The starting design was an antibody Fv that lay across the strands of Immunity protein 50, from Bacillales, and reached into the adjoining loops, mostly with its heavy chain.

Target sequence: MFIQFDEYELLKLFESEPVTIGEKEAGVFIYSKTDSFGFKLVMTFSIYEKECSLSLNHHSYETPIFDVKLKDVERISCNYKQLKIQRNNSEKCIEAIFKPNFSLNILNL

Starting Fv: VH: EVQLVESGGGLVQPGGSLRLSCAASGFTSSFSALNWVRQAPGKGLEWVSYIFGILDYIYYADSVKGRFTISRDNAKNSLYLQMNSLRAEDTAVYYCARELIDLWSEDGAQMIDYWGQGTLVTVSS VL: DIVMTQSPLSLPVTPGEPASISCRSSQSLQYRKGLYALDWYLQKPGQSPQLLIYLASKRFSGVPDRFSGSGSGTDFTLKISRVEAEDVGVYYCMQNLKGYTFGQGTRLEIK

Structure prediction before any mutation:
Amino acid sequence: MFIQFDEYELLKLFESEPVTIGEKEAGVFIYSKTDSFGFKLVMTFSIYEKECSLSLNHHSYETPIFDVKLKDVERISCNYKQLKIQRNNSEKCIEAIFKPNFSLNILNL
Amino acid sequence: EVQLVESGGGLVQPGGSLRLSCAASGFTSSFSALNWVRQAPGKGLEWVSYIFGILDYIYYADSVKGRFTISRDNAKNSLYLQMNSLRAEDTAVYYCARELIDLWSEDGAQMIDYWGQGTLVTVSS
Amino acid sequence: DIVMTQSPLSLPVTPGEPASISCRSSQSLQYRKGLYALDWYLQKPGQSPQLLIYLASKRFSGVPDRFSGSGSGTDFTLKISRVEAEDVGVYYCMQNLKGYTFGQGTRLEIK
């Protein structure tokens, strides 16, 4: 199977179109959003490899402030303020809150 | 400064194998891809393969799929192209090239902005 | 697959005069509204290719302003307002919307 996601809900949350790697049919997408303090959250995922990464970036840094690699991803879902990444029938989700500013809940990765 | 240096080219017989290397420096891999692009003598440019990001997303041109394998060693900042079942048509200068994904512009630009000097592969009896 | 066709294949130009190179794709290269996944490269004699224009119309850093790109959909043009001796080489367009495909190249020569 491949990662389940809704591109219209992601567009609403990230407020920008994704960058696609190679071609759209390859199923690799980059979504990003910058908050009012200039921090950029970047989510890259491959629907067929079932892998996702999240990074927090700022143009003052040459490398990400952090980045997290997630494997066995089943679903990426969101609402107007929050992103959830669910792995392999796990009880826990990785969560990113977008409003008022970025906050991640990555307990028990 | 971005630098890309290819090596490993040479003469090989049809059906043989060869491994190309590209030493990369002066940039991070997080939002960039490394590409192989080739140019047959007297001919135009042909894209071969790329590897992107920290999760190593890989794609190949149909002409080399199943015969060539791209890989990367991040500890050495090196890109590799393993070429198997070589044919006369694979004779070319092989370039290593960086592709930047500019997430800081609003355009979402993707561009191959730096190229190495190339290494010659000759497939001949 | 997207086919890229350049014209002319050979372009002799007198120094100081303009040059124009056409590139046509078999499918629309629209990437986003108003943006097209079409790049232009120059390969000078004995050198590796170098990027000139990306997204059909945007000049890469350090590229002289005599180079400009335009076009939309399937039809794209690279213009050089005043050709200089250092502009000699082969010009390639490339699409990066679906895989990567280069045009055949246009050889610009000083006559």
């Amino acid at each position: 199977m491949f990662i389940q996601f809704d591109e219209y809900e992601l567009l609403k949350l990230f407020e920008s179109e994704p960058v696609t790697i190679g071609e759209k049919e390859a199923g690799v997408f980059i979504y990003s959003k910058t908050d009012s303090f200039g921090f950029k959250l970047v989510m890259t995922f491959s629907i067929y490899e079932k892998e996702c990464s999240l990074s927090l970036n700022h143009h003052s840094y040459e490398t990400p402030i952090f980045d997290v690699k997630l494997k066995d991803v089943e679903r990426i879902s969101c609402n107007y303020k929050q992103l959830k990444i669910q792995r392999n029938n796990s009880e826990k989700c990785i969560e990113a809150i977008f409003k008022p500013n970025f906050s991640l809940n990555i307990l028990n990765l | 400064e971005v630098q890309l240096v290819e090596s490993g080219g040479g003469l090989v017989q049809p059906g043989g194998s060869l491994r190309l290397s590209c030493a990369a420096s002066g940039f991070t891999s997080s939002f960039s891809a490394l590409n192989w692009v080739r140019q047959a003598p007297g001919k135009g440019l042909e894209w071969v393969s790329y590897i992107f990001g920290i999760l190593d997303y890989i794609y190949y041109a149909d002409s080399v799929k199943g015969r060539f394998t791209i890989s990367r060693d991040n500890a050495k900042n090196s890109l590799y192209l393993q070429m198997n079942s070589l044919r006369a048509e694979d004779t070319a200068v092989y370039y290593c090239a960086r592709e930047l994904i500019d997430l800081w512009s609003e355009d979402g630009a993707q561009m191959i902005d730096y190229w190495g000097q190339g290494t010659l592969v000759t497939v001949s009896s | 697959d997207i086919v890229m066709t350049q014209s002319p294949l050979s372009l002799p130009v007198t120094p100081g005069e303009p040059a124009s190179i056409s590139c046509r794709s078999s499918q629309s290269l629209q990437y986003r509204k108003g943006l097209y996944a079409l790049d232009w490269y120059l390969q000078k004699p004995g050198q590796s290719p170098q990027l000139l224009i990306y997204l059909a119309s945007k000049r890469f850093s350090g590229v002289p302003d005599r180079f400009s790109g335009s076009g939309s959909g399937t039809d794209f043009t690279l213009k050089i307002s005043r050709v200089e001796a250092e502009d000699v080489g082969v010009y390639y367009c490339m699409q990066n919307l679906k895989g990567y495909t280069f045009g055949q190249g246009t050889r610009l020569e000083i006559k």

Binder residues carry H: or L: and are numbered sequentially along each chain; target residues have no prefix. All the structures were computed, and each outcome describes how binding was predicted to change, with nothing measured.

CDR-H2 stretched from I21 and G22, under H:Y50, past V28, under H:Y57, to E51, S53 and K69, around H:L55. In CDR-H3, H:I101 and H:L103 covered a nonpolar strip of V19, I21, I30 and V42, while H:W104 lay against K40, N57, H58 and H59. H:F31 met V42 and N57, and the light chain reached E17 through L:R32.

Round 1 combined H:S30R with H:L103N and scored below the starting design. The variant could not be placed reliably, so only the old contacts offer clues. H:S30 had merely grazed P64, whereas H:L103 had covered I30 and V42 while its backbone hydrogen-bonded to K40. A polar amide on that nonpolar patch was the likelier cost.

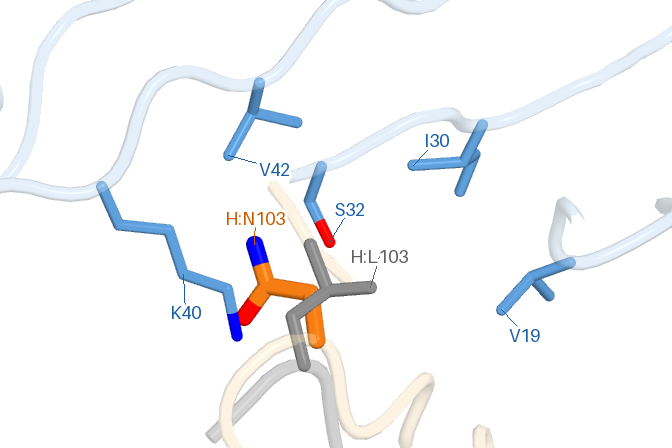
H:L103N near I30, K40 and V42, with the old side chain in gray, the new one in orange and target residues in blue. Only one of the repeated predictions is pictured each time, with dashes for its possible hydrogen bonds; some don't hold up in repeat predictions, and the text doesn't count them.

In round 2, H:Y50F, H:Y57L, H:I101H and H:G108A scored about level with the start. H:F50 kept I21 but lacked the hydroxyl to bond to the G22 backbone, and H:L57 kept V28 but lost S46. H:H101 only brushed I21, and position 108 stayed marginal to V19. The thinner contacts do not explain why the design held its ground.

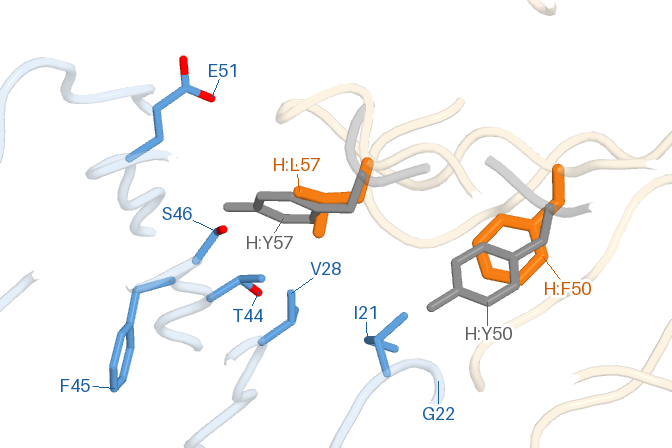
H:Y57L and H:Y50F, shown with I21, G22, V28 and S46.

Round 3 tried H:I58K and L:Y31D, with no real change in score. Position 58 stayed clear of the target, and L:D31 gave up only the tyrosine's glancing touch on V19. L:R32 exchanged E17 for a salt bridge with E7. Both replacements appeared peripheral.

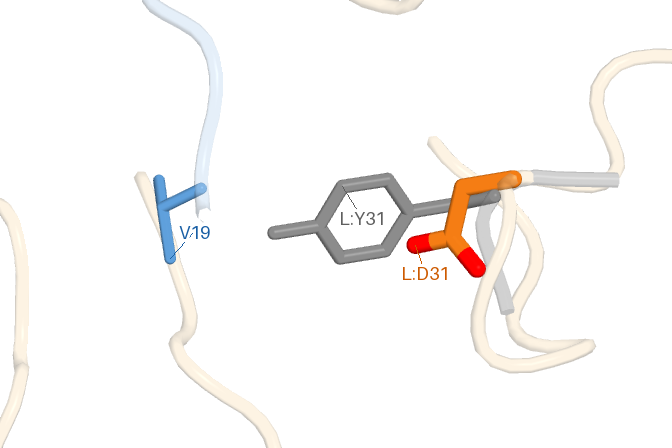
L:Y31D beside target V19.

H:Y50D, H:Y59H, L:Y31F and L:Y100V made up round 4, which scored below the start. None of the new side chains held a lasting contact. The light-chain tyrosines had hardly been engaged, but H:Y50 had covered I21 and G22, and H:Y59 had hydrogen-bonded to E23. The heavy-chain losses probably mattered more, since a short, charged aspartate is a poor substitute for a ring against isoleucine.

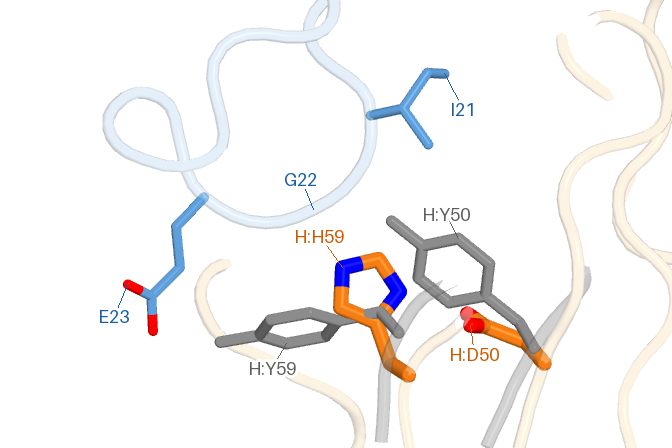
H:Y50D and H:Y59H alongside I21, G22 and E23.

Round 5 brought H:I54D, H:L55Q, H:Y59K and H:W104N, and the score stayed about even. Positions 54 and 55 let go of the area around K69, and H:N104 replaced the tryptophan's broad contact with a hydrogen bond to K40. However, H:K59 formed a salt bridge with E23, and the Fv shifted, adding hydrogen bonds from the H:L103 backbone to S32 and from H:Q110 to T20. These polar gains may have offset the lost packing.

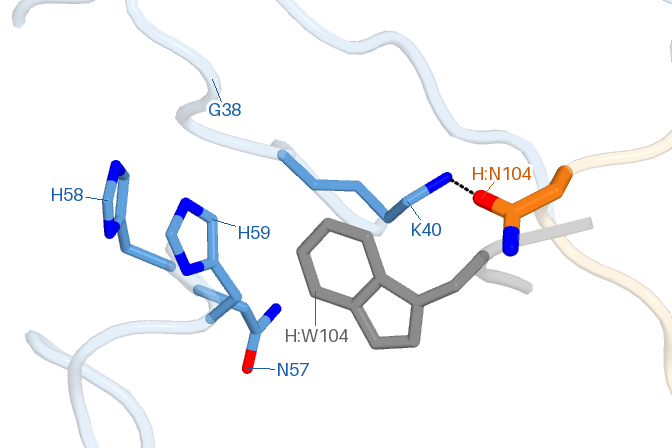
H:W104N with K40, N57, H58 and H59.

Round 6 paired H:Y57L with H:I101E and scored far below the start. No dependable binding mode emerged. Because H:L57 had been tolerated in round 2, suspicion falls on the glutamate. Histidine had passed at position 101, but a full negative charge among V19, I21 and I30 would shed water with little to bond to in return.

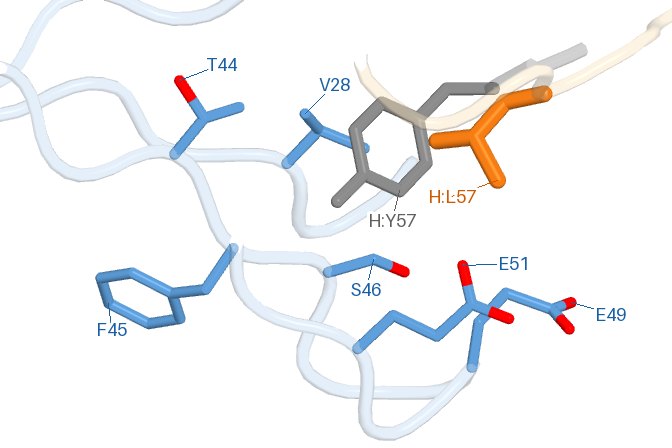
H:Y57L near V28, S46 and E51.

With H:G108N and L:Y31F, round 7 scored on a par with the start. The asparagine rested against V19, which glycine had only skimmed, while L:F31 fell out of contact and H:Y59 lost its packing against E23. The extra contact at this edge brought no net benefit.

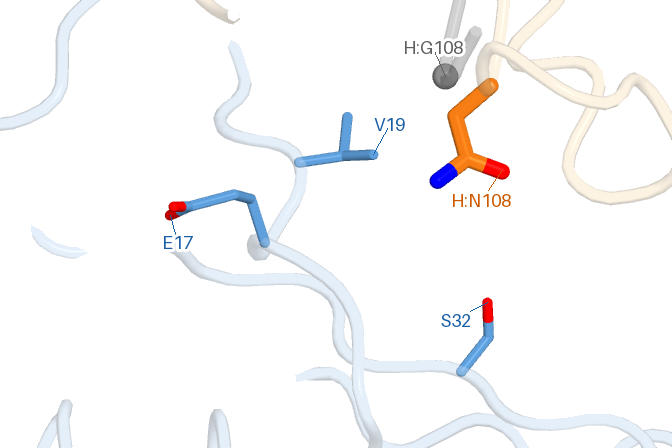
H:G108N beside E17, V19 and S32.

Round 8 introduced H:I54R, H:L55Y and L:R32S, scoring below the start. H:R54 left K69 for a salt bridge with D67, and H:Y55 lay against T44, S53 and K69 but no longer E51. L:S32 lost E17, and H:Y50 lost G22. An exposed salt bridge often gains little over water, and this one apparently could not cover the losses.

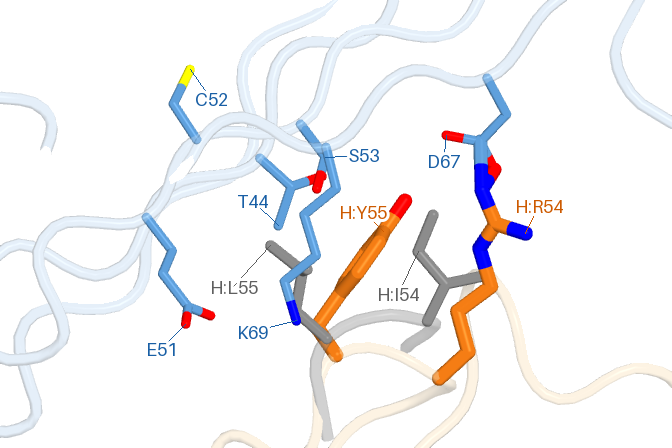
H:L55Y and H:I54R among T44, E51, S53, D67 and K69.

H:F52L and H:Q110K, in round 9, scored above the start and were carried forward as the running best. The leucine kept I21 and released I30, while the lysine preserved glutamine's contact with V19 and hydrogen bond to the T20 backbone. The gains lay nearby: H:I54 reached T44, H:L55 reached F45, and H:D56 formed a salt bridge with K69. A smaller residue at 52 may have let CDR-H2 settle onto the strands, or the added positive charge may have suited this acidic target; neither replacement was tested alone.

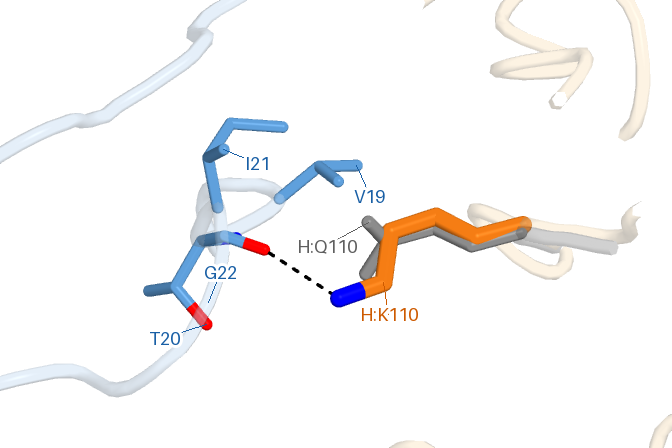
H:Q110K next to V19, T20, I21 and G22.

Round 10 tested H:F31P, H:L55D, H:D56N and L:Y31H, and scored far below the running best. Its position on the target was too uncertain to interpret. Proline removed the ring covering V42 and N57, aspartate replaced a leucine lying against T44 and F45, and asparagine removed the charge paired with K69. Any of these could have hurt, whereas L:Y31 had been only lightly involved.

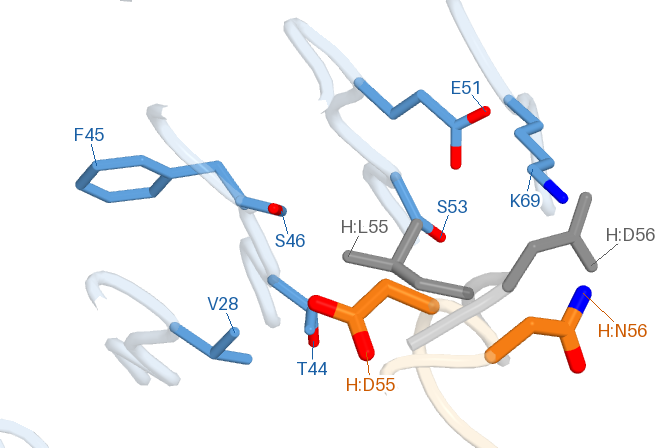
H:L55D and H:D56N laid onto the earlier design's pose, near T44, F45, E51 and K69.

For round 11, H:S30Q and L:K33R left the score essentially unchanged, and neither was kept. Serine had only skirted P64 and D67, and the longer glutamine reached S55 with a hydrogen bond. Position 33 of the light chain stayed off the target. The new bond was evidently not enough.

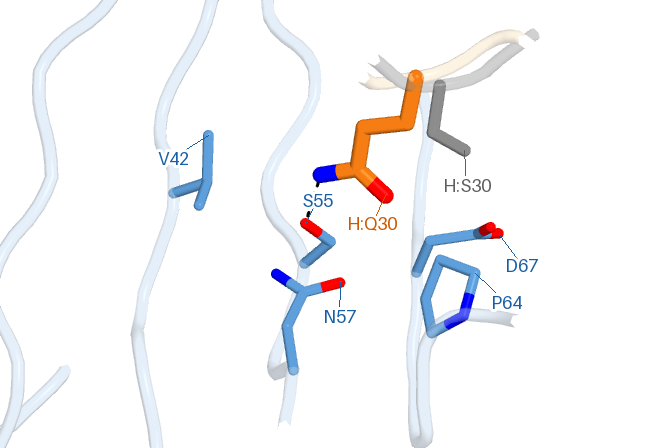
H:S30Q with S55, N57, P64 and D67.

Round 12 combined H:S30Q, H:D56T and L:K33R, scored above the running best and took its place. H:Q30 again bonded to S55 and L:R33 again made no contact, so the comparison with round 11 credits H:D56T. Threonine gave up the K69 salt bridge, but nestled against E49 and hydrogen-bonded to E51 through both backbone and side chain. A neutral hydroxyl plausibly suited these glutamates better than another carboxylate. H:L55 also regained E51, although H:Y50 lost its bond to G22.

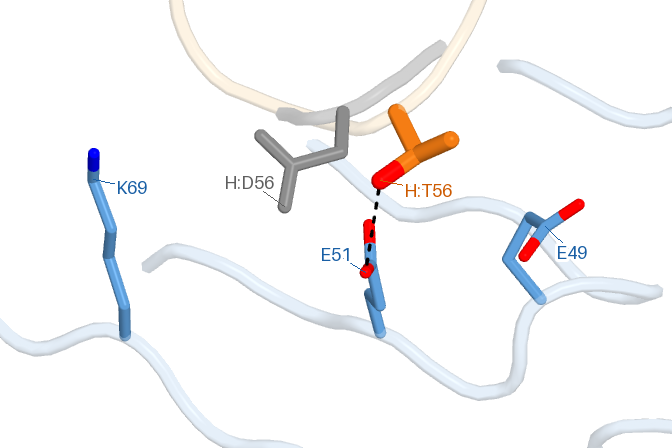
H:D56T beside E49, E51 and K69.

In round 13, H:Y57F with L:K98E scored below the running best. The phenylalanine added A26 to the tyrosine's contacts with I21 and V28, though H:L52 slipped off I21 and H:T56 off E49. L:K98 had lain against E23; its replacement bonded to the K24 backbone but sat close to E25. Repulsion from this acidic loop seems the likelier cause.

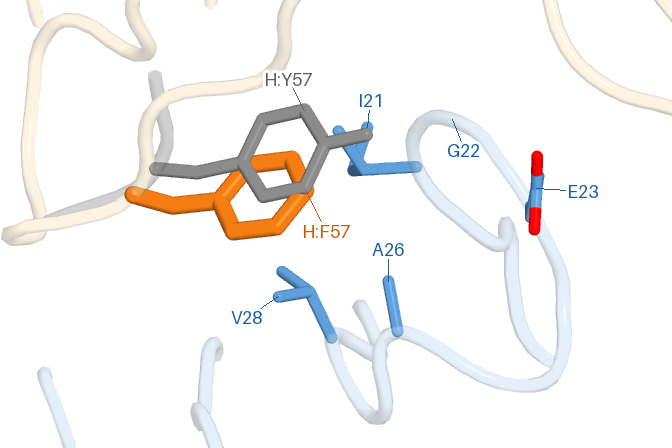
H:Y57F against I21, A26 and V28.

Round 14 made the replacements H:T56Y, H:W104Y and L:R32V, and scored far below the running best. The prediction settled on no clear arrangement. The variant had lost the threonine hydroxyl bonded to E51, the indole spanning K40 and N57 to H59, and an arginine that by then formed a salt bridge with E17. Disturbing such widely separated sites together may have been too much, though round 5 had shown that the tryptophan could be spared in another setting.

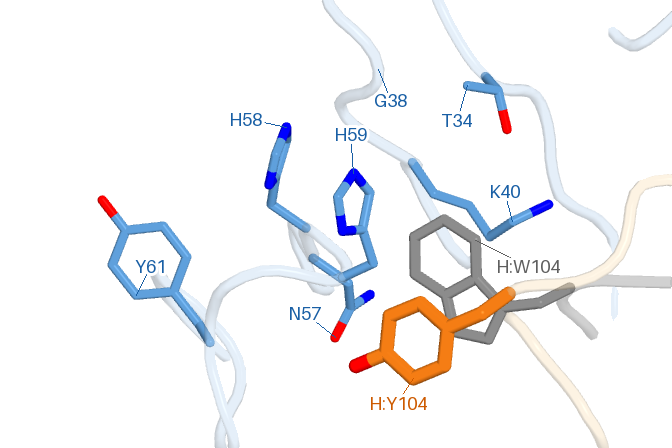
H:W104Y near K40, N57, H58 and H59.

H:F31R, H:Y50F, H:L55E and H:T56R followed in round 15, scoring far below the running best. H:R31 abandoned V42 and N57, and H:E55 abandoned T44, F45 and E51. H:F50 still covered I21 and also touched G22, while H:R56 traded threonine's hydrogen bonds for a salt bridge with E51. Charging two nonpolar contact residues probably did the damage, particularly with an acid at 55, next to E51.

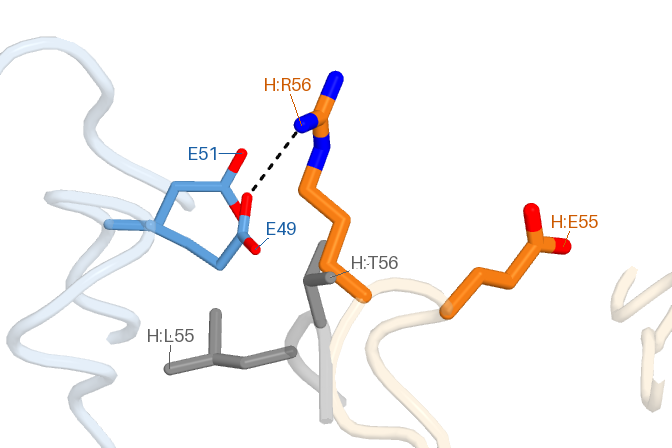
H:L55E and H:T56R near E49 and E51, with the old binder laid onto the new pose.

Round 16 joined H:Y50P to H:T56S and scored far below the running best. Serine reproduced the threonine's contacts with E49 and E51, which points toward the proline. H:P50 scarcely reached I21, and H:L52 lost that residue too. Proline also lacks a backbone NH and may have distorted the strand leading into CDR-H2.

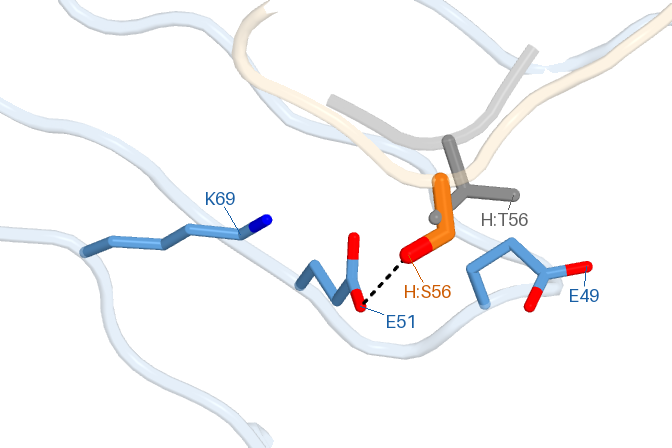
H:T56S with E49, E51 and K69.

Round 17 combined H:A33G, H:G53N, H:I54L and H:Y57F, which scored above the running best and were all kept. Positions 33 and 53 made no lasting target contact before or after, so any effect was presumably on loop shape. H:L54 retained T44 and S53 and added a backbone hydrogen bond to K69. H:F57 spread from I21 and V28 onto G22 and A26, a largely nonpolar surface suited to a plain ring. L:G99 gained a backbone bond to G22, while H:Q30 lost S55 and H:F31 lost N57. No single replacement can take the credit, but the result supports blaming L:K98E in round 13.

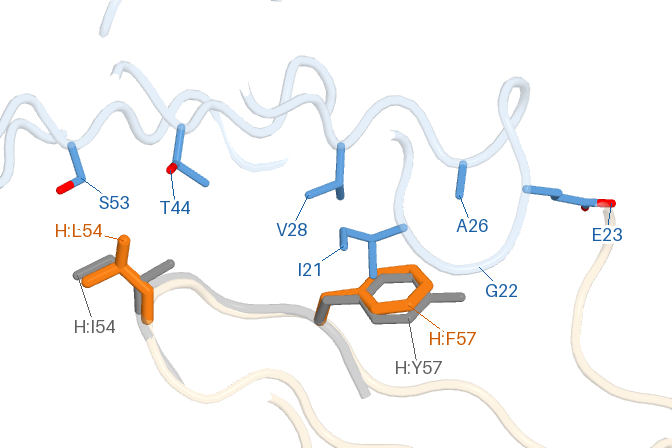
H:Y57F and H:I54L with I21, G22, A26, V28, T44 and S53.

The round 17 design was the overall best, scoring far above the start with a confidently predicted interface. It carried H:S30Q, H:A33G, H:F52L, H:G53N, H:I54L, H:D56T, H:Y57F, H:Q110K and L:K33R.

Final Fv: VH: EVQLVESGGGLVQPGGSLRLSCAASGFTSQFSGLNWVRQAPGKGLEWVSYILNLLTFIYYADSVKGRFTISRDNAKNSLYLQMNSLRAEDTAVYYCARELIDLWSEDGAKMIDYWGQGTLVTVSS VL: DIVMTQSPLSLPVTPGEPASISCRSSQSLQYRRGLYALDWYLQKPGQSPQLLIYLASKRFSGVPDRFSGSGSGTDFTLKISRVEAEDVGVYYCMQNLKGYTFGQGTRLEIK

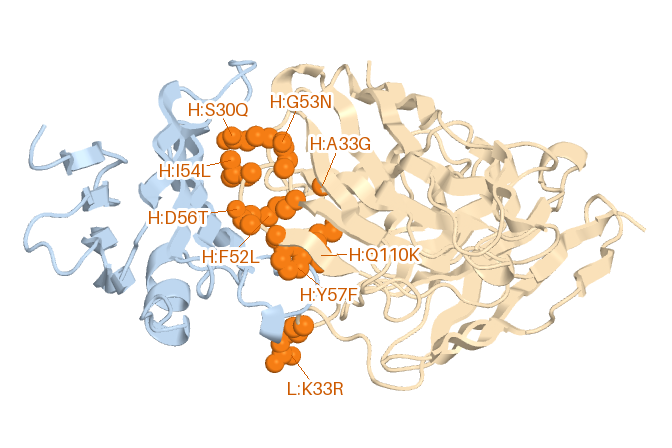
The whole final complex, with the target in pale blue, the binder in pale orange and side chains that differ from the start as orange spheres.

On this target, the predictions favor nonpolar cover for the surface formed by V19, I21, V28, I30 and V42: rings at H:31, H:50 and H:57, and aliphatic side chains at H:52, H:101 and H:103. They favor leucines at H:54 and H:55 against T44 and its neighbors, and a small hydroxyl at H:56 for E51, with threonine the best-supported choice. Around the rim, the preferred design kept tryptophan at H:104 against K40 and H59, lysine at H:110 by V19 and T20, and the basic L:R32 and L:K98 facing E17 and E23.

The predictions argue against charges at the nonpolar contact positions, prolines in place of contacting rings, and acids near E25 or E51, although these lessons come from combined replacements. An added salt bridge or hydrogen bond at the edge was not enough to improve predicted binding; the favored designs kept the nonpolar center covered and fitted CDR-H2 against the strands.